Researcher: The target is a type II toxin-antitoxin system RelE/ParE family toxin from Burkholderiaceae.

Target sequence: MERYFMSRTSAVGLLVDTRQTVAKDLHDKPAHDASRQQQMLQDLDRLLLDVRIGRTREFEIETPNRIHVIVSD

Starting nanobody, numbered sequentially: EVQLQASGGGLVQAGGSLRLSCAASRSLSDFIRLGWYRQAPGKQRELVASITSTGIKTYPDSVKGRFAISRDNAENTVYLQMNSLKPEDTAVYYCNTALNDLIQFWGQGTQVTVSS

This is the structural model for those sequences.
Amino acid sequence: MERYFMSRTSAVGLLVDTRQTVAKDLHDKPAHDASRQQQMLQDLDRLLLDVRIGRTREFEIETPNRIHVIVSD
Amino acid sequence: EVQLQASGGGLVQAGGSLRLSCAASRSLSDFIRLGWYRQAPGKQRELVASITSTGIKTYPDSVKGRFAISRDNAENTVYLQMNSLKPEDTAVYYCNTALNDLIQFWGQGTQVTVSS
């Protein structure tokens, strides 16, 4: 698994793009299949906040491959 | 009703590695978050790794890419891999699980001591 060093701005951009992809995928799913994607949106919103405020500078996420991100500003 | 048993602590020299385990008495899939915390004498308990039910992992700056959380749902066990250990990592390590934002469970701690 590769580690990616990026700015906070780039990490936020990655997470915003990931969130949009999950939201689009959720919109296309039948309602009975939606619970995992809904939980993922909540988890991404929490992570986005934490990265924006600097509480979290290191995370792993699947987008679509699993990546390890280190915020290196 | 949830029992968490942490193990794997011990004495290790700086630069060394340890793997902590936390066995849960019920399915890990029931929890929205799993985590490892540590507390050194005279300090507040701090989060050192978290994993959500959707697989997002987060780590604080204090561990600096040296720690990795994982889980084995078949064995109901959460792991913390600790590499490049430093004396400042010396603490009692606790595992934690959350059913939701209100209801959480804590294990008994396991002592990790890193000598210089």
């Amino acid at each position: 698994m590769e580690r990616y060093f990026m700015s906070r701005t780039s990490a936020v951009g990655l997470l915003v793009d990931t969130r949009q992809t999950v939201a689009k995928d959720l919109h296309d799913k039948p309602a009975h299949d939606a619970s995992r994607q809904q939980q993922m949106l909540q988890d991404l919103d929490r992570l986005l906040l934490d990265v924006r405020i600097g509480r979290t500078r290191e995370f792993e996420i699947e987008t679509p491959n699993r990546i390890h991100v280190i915020v290196s500003d | 009703e949830v029992q968490l048993q942490a193990s794997g602590g011990g004495l290790v020299q700086a630069g060394g590695s340890l793997r902590l385990s936390c066995a849960a008495s019920r399915s890990l899939s029931d929890f929205i978050r799993l985590g490892w915390y540590r507390q050194a004498p005279g300090k507040q308990r701090e989060l050192v790794a978290s994993i959500t039910s959707t697989g997002i992992k987060t780590y604080p700056d204090s561990v600096k890419g040296r720690f990795a959380i994982s889980r084995d749902n078949a064995e109901n066990t959460v792991y913390l891999q600790m590499n490049s250990l430093k004396p400042e990592d010396t603490a009692v390590y606790y595992c934690n699980t959350a059913l939701n934002d209100l209801i959480q469970f804590w294990g008994q701690g396991t002592q990790v001591t890193v000598s210089s």

Modeller: All structures and effects here come from computation, not from experiment.

Researcher: What do T54S in the nanobody's CDR2 and N100S in CDR3 do?

Modeller: They are predicted to impair binding. Thr54 lies against the target's helical Gln39 and Met40 and hydrogen-bonds to Asp43, while Asn100 has no stable contact. The candidate cannot be placed reliably, leaving the cause unclear.

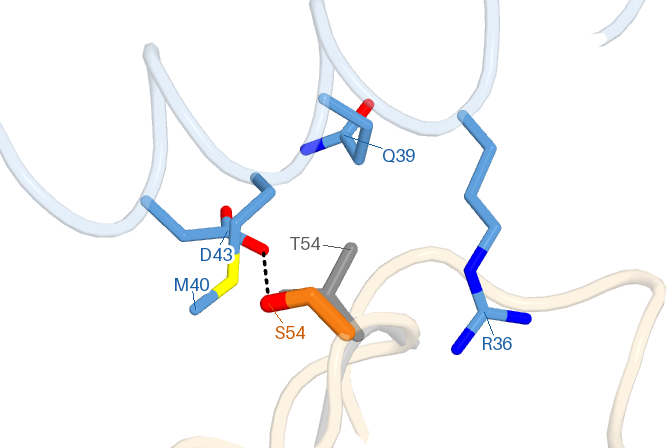
T54S beside target Gln39, Met40 and Asp43, with the old side chain gray, the new orange and target residues blue. Here and below, any dashes link polar atoms that lie close in one sampled model; the discussion ignores those that don't recur across predictions.

Researcher: And T54S with S53A and, in CDR1, R33Y?

Modeller: That candidate is much less likely to bind, by the model. Ser53 only grazes the target's Gln39, and Arg33 sits near its like-charged Arg46. Despite removing that possible repulsion, the candidate has no dependable pose.

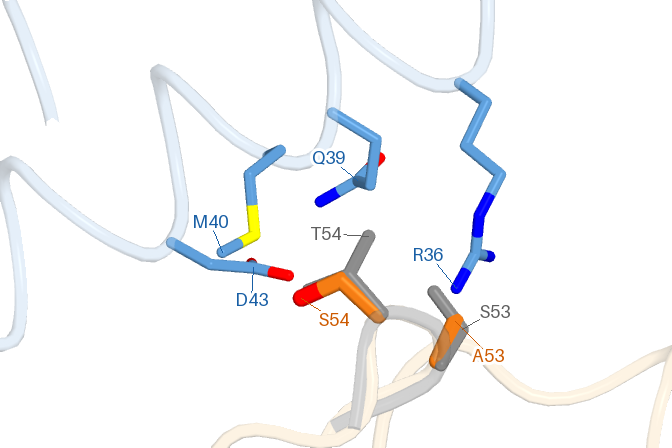
T54S and S53A overlaid on the earlier pose, near target Gln39 and Asp43.

Researcher: What about I32R in CDR1 with Y59R in CDR2?

Modeller: The pair is predicted to improve binding greatly, and becomes the current lead. Ile32 has no lasting contact, but Arg32 reaches the target's Gln39 and forms a salt bridge with Asp43. Arg59 keeps Tyr59's backbone hydrogen bond to the target strand at Glu58, adding salt bridges to Glu58 and Glu60. Charge complementarity probably helps, though the two contributions cannot be separated.

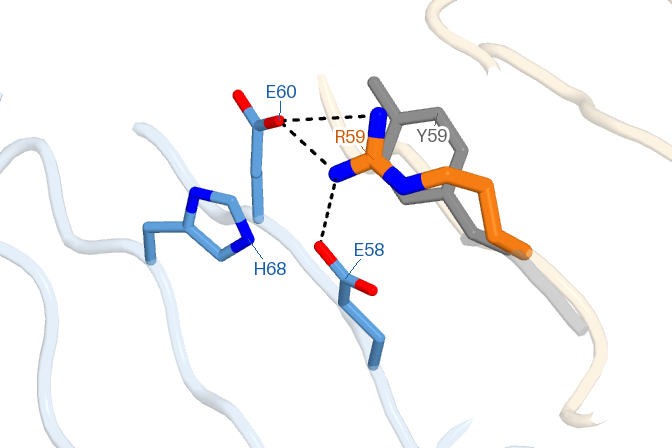
Y59R beside target Glu58, Glu60 and His68.

Researcher: How does that lead take T54S and G55Y?

Modeller: Binding is predicted to be sharply impaired. Gly55 just brushes the target's Glu60, Ile61 and Glu62. Tyrosine adds bulk beside the trimmed position 54, but no trustworthy pose shows whether that matters.

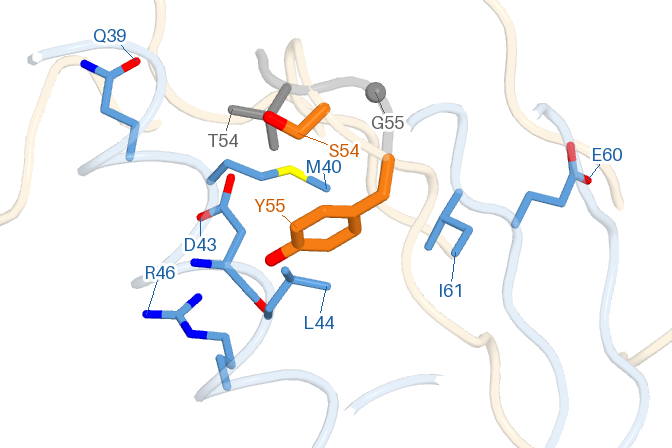
T54S and G55Y overlaid on the earlier pose, near target Met40, Asp43 and Ile61.

Researcher: G55P with I56V?

Modeller: By the model, this candidate is far less likely to bind, and its placement is uncertain. Ile56 nestles among the target's Met40, Asp43, Leu44, Leu47 and Ile61. Valine may underfill that largely hydrophobic patch, and proline may strain the loop.

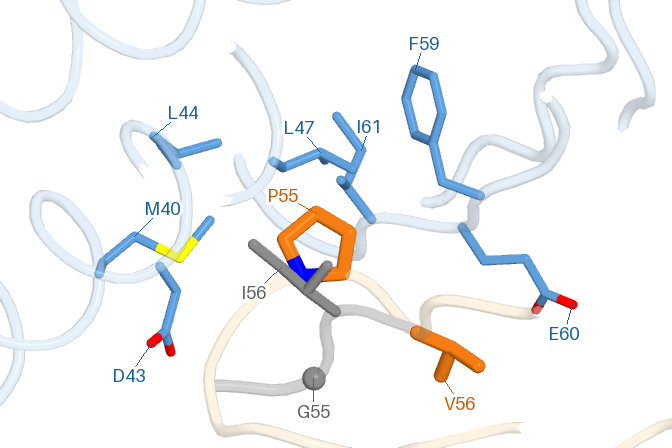
G55P and I56V overlaid on the earlier pose, near target Met40, Leu44, Leu47 and Ile61.

Researcher: Suppose we combine R33S, T52N and G55N.

Modeller: Together they are predicted to impair binding severely, with no convincing pose. In the current lead, Thr52 hydrogen-bonds to the target's Asp43 and Arg33 rests against Arg46. Disturbing either could be responsible, as could replacing the glycine.

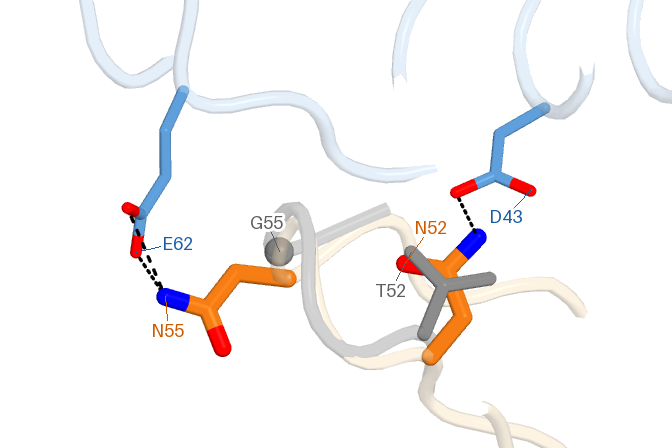
T52N and G55N near target Asp43 and Glu62.

Researcher: What happens with R32L and, in CDR3, D101N?

Modeller: The candidate is much less likely to bind, by the model, and cannot be positioned reliably. Both substitutions remove a charge from a salt bridge: Arg32's to the target's Asp43, and Asp101's to its Arg46. That plausibly weakens the hold on the helix.

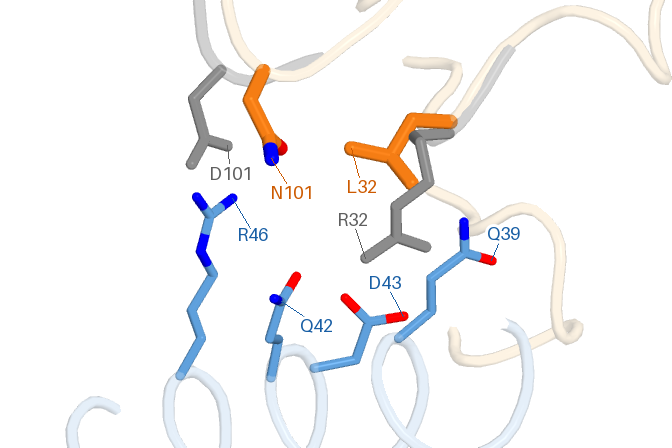
R32L and D101N overlaid on the earlier pose, near target Asp43 and Arg46.

Researcher: And reverting with R59Y while adding Q104E in CDR3?

Modeller: This is predicted to improve binding, making it the current lead. Tyr59 gives up both salt bridges but keeps the backbone bond and leans on the target's Glu58. The nanobody's Lys57 now pairs with Glu60, perhaps compensating, and its Lys64 meets Ile70, although near like-charged Arg57. Neither Gln104 nor Glu104 has a stable contact, so that substitution's role is unexplained.

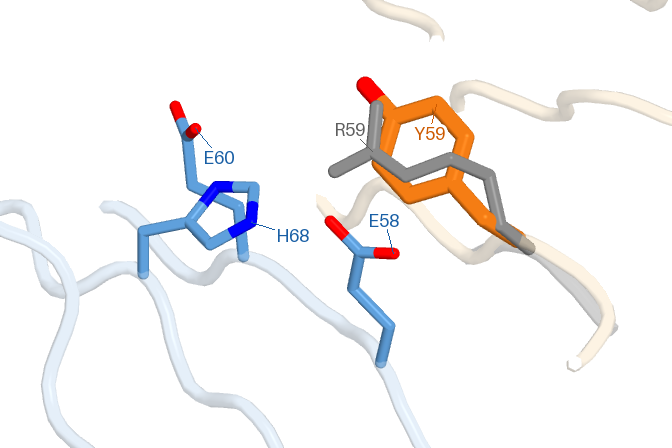
R59Y beside target Glu58, Glu60 and His68.

Researcher: What of T54S and G55Y now, together with Y59F?

Modeller: Predicted binding is essentially unchanged, so the current lead stays. Ser54 holds the target's Asp43 and adds a hydrogen bond to Met40's backbone. Tyr55 touches Glu62, and Phe59 contacts His68 as well as Glu58, while the nanobody's Lys64 loses a bond to Val71's backbone. The first two substitutions did far worse alongside Arg59 and Gln104, so context seems to matter.

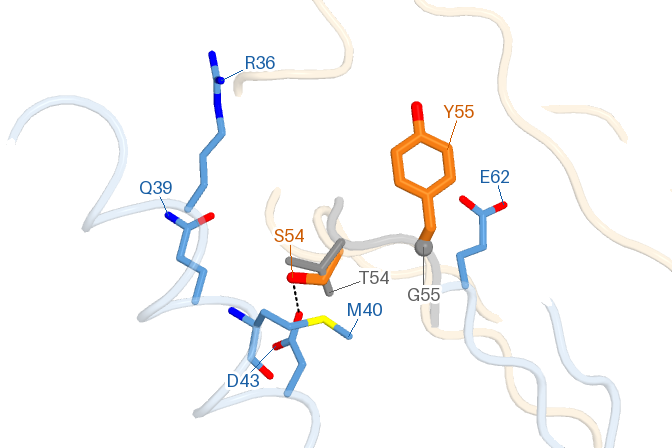
T54S and G55Y near target Met40, Asp43 and Glu62.

Researcher: How about S53Q and T54L?

Modeller: By the model, the candidate is about as likely to bind, and is not adopted. Gln53 hydrogen-bonds to the target's Gln39. Leu54 covers Arg36, Gln39 and Met40 but cannot keep threonine's bond to Asp43, and the nanobody's Ile56 loses Leu47. Gains and losses may cancel.

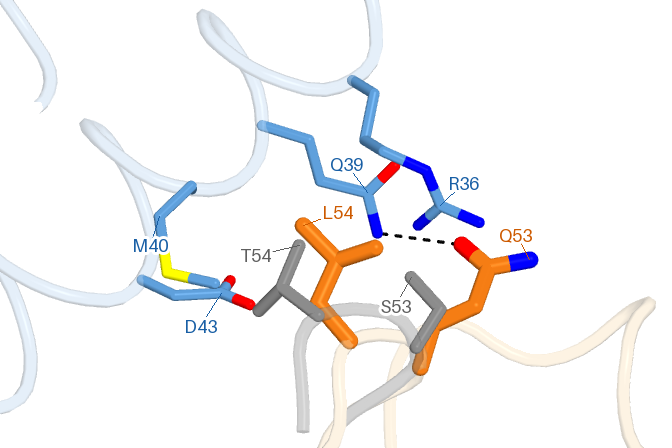
S53Q and T54L near target Arg36, Gln39, Met40 and Asp43.

Researcher: S53R with I56V?

Modeller: These are predicted to impair binding heavily, and no reliable pose emerges. Valine again shortens the side chain in the target's hydrophobic patch, though a long, charged arginine near its Gln39 could also interfere.

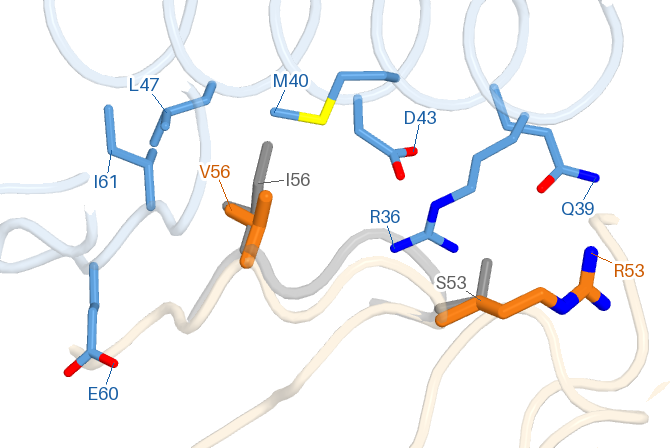
S53R and I56V overlaid on the earlier pose, near target Gln39, Met40 and Leu47.

Researcher: What do T54S, G55D and Y59F give?

Modeller: A candidate more likely to bind, by the model, which becomes the current lead. Ser54 and Phe59 repeat their contacts from the Tyr55 version, and Asp55 makes a backbone hydrogen bond to the target's Arg66. The nanobody's Arg32 and Ser53 gain bonds to Gln42 and Gln39, though its Ile56 loses Leu47. Only position 55 differs between these versions, so aspartate is favored over tyrosine here, perhaps because its charge suits Arg66.

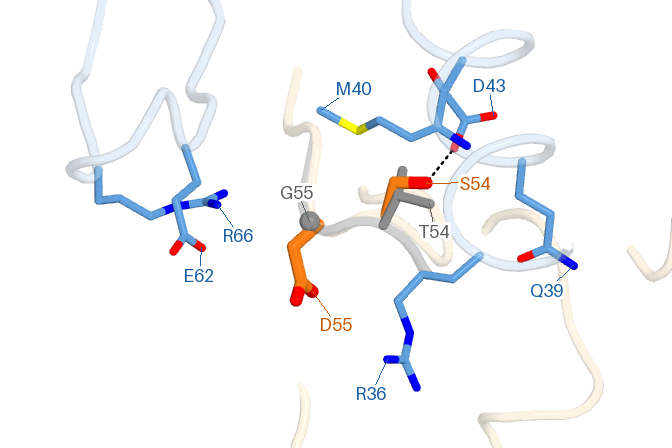
T54S and G55D near target Met40, Asp43 and Arg66.

Researcher: And T52I, F59K and D101E?

Modeller: They are predicted to impair binding drastically, leaving the pose unresolved. Isoleucine cannot make Thr52's hydrogen bond to the target's Asp43, lysine removes the ring against His68, and glutamate lengthens Arg46's partner. Any of these might contribute.

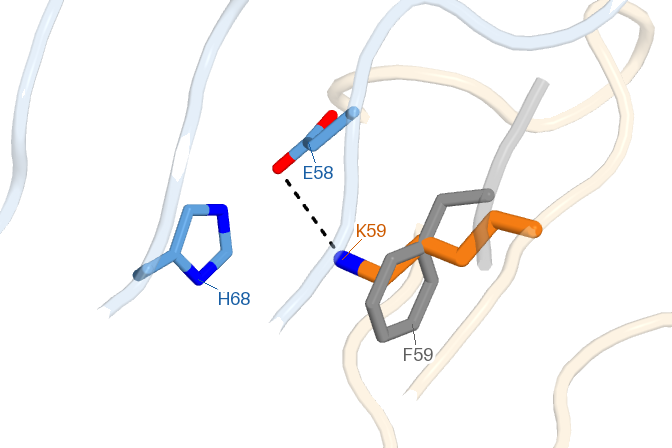
F59K beside target Glu58 and His68.

Researcher: What about R33K with S54G?

Modeller: By the model, that makes the nanobody less likely to bind. Lys33 loses arginine's contact with the target's Arg46. Gly54, lacking a hydroxyl, drops both hydrogen bonds and only skims Met40 and Asp43. The helix is probably held more loosely.

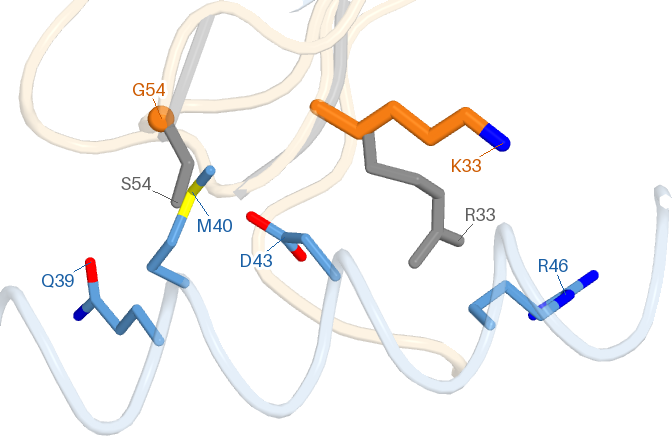
R33K and S54G near target Met40, Asp43 and Arg46.

Researcher: S53E with T58H?

Modeller: This candidate is far less likely to bind, by the model, and has no settled pose. Ser53 bonds to the target's Gln39, and Thr58 sits against its loop residue Thr56. Glutamate might be repelled by the target's Asp43, or histidine might crowd that loop.

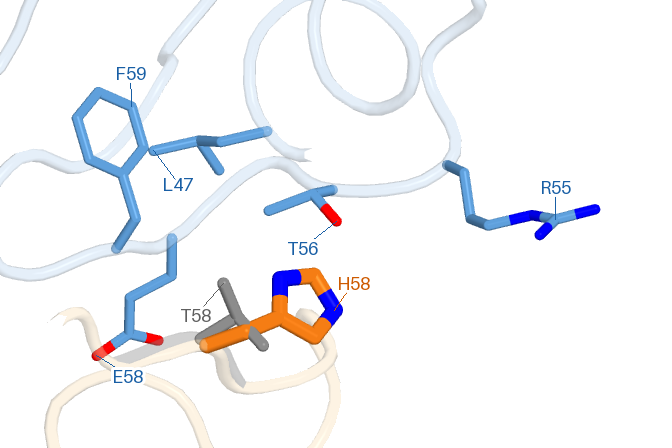
T58H overlaid on the earlier pose, near target Thr56 and Glu58.

Researcher: How do R33Y and S53D fare?

Modeller: They are predicted to impair binding. Tyr33 has no stable contact where arginine met the target's Arg46. Asp53 trades the Gln39 hydrogen bond for a negative charge near Asp43, which is probably repulsive.

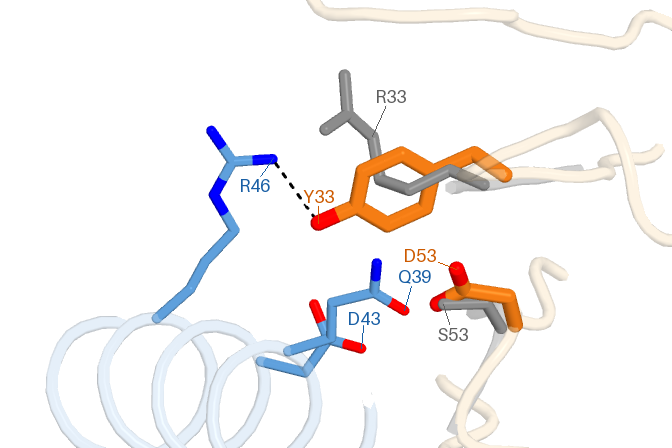
R33Y and S53D near target Gln39, Asp43 and Arg46.

Researcher: And I56T with F59Y?

Modeller: Binding is predicted to be greatly impaired, with no dependable pose. Tyr59 served in earlier leads, so suspicion falls on Thr56, which is smaller and more polar than the isoleucine lying against the target's Met40, Leu44 and Ile61.

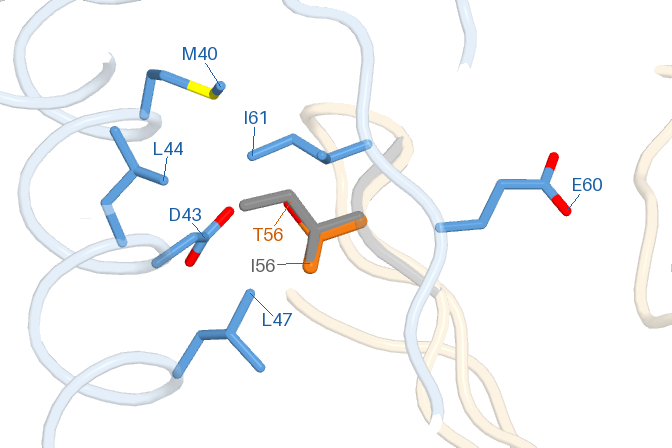
I56T overlaid on the earlier pose, near target Met40, Leu44 and Ile61.

Researcher: Which design is best overall?

Modeller: The one carrying I32R, T54S, G55D, Y59F and Q104E. By the model, it is far more likely to bind than the starting nanobody, and its interface is confidently predicted.

Its sequence: EVQLQASGGGLVQAGGSLRLSCAASRSLSDFRRLGWYRQAPGKQRELVASITSSDIKTFPDSVKGRFAISRDNAENTVYLQMNSLKPEDTAVYYCNTALNDLIEFWGQGTQVTVSS

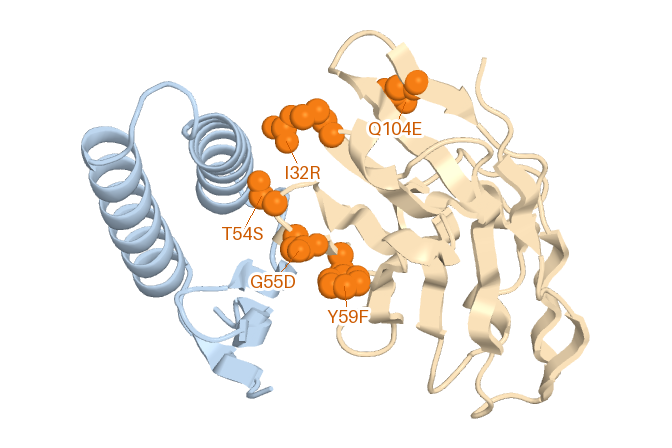
The final complex, with the target pale blue, the nanobody pale orange and the changed side chains as orange spheres.

Researcher: What does this target want from a binder?

Modeller: Along its helix, the predictions favor Arg32 and the small hydroxyl side chains of Thr52 and Ser54 around the target's Asp43, with Asp101 opposite Arg46. Between helix and strand, they favor hydrophobic Ile56. Along the strand, they favor backbone pairing from nanobody positions 57 and 59, with Lys57 facing Glu60 and an aromatic ring at 59 against Glu58. The nanobody's Asp55 sits by the target's Arg66, and its framework Asp61 pairs with Arg57.

They argue against shrinking Ile56, putting a charge at 53, removing the salt bridges to the helix, or replacing Arg33 despite its like-charged neighbor. Those substitutions always came with others, so each warning is an inference.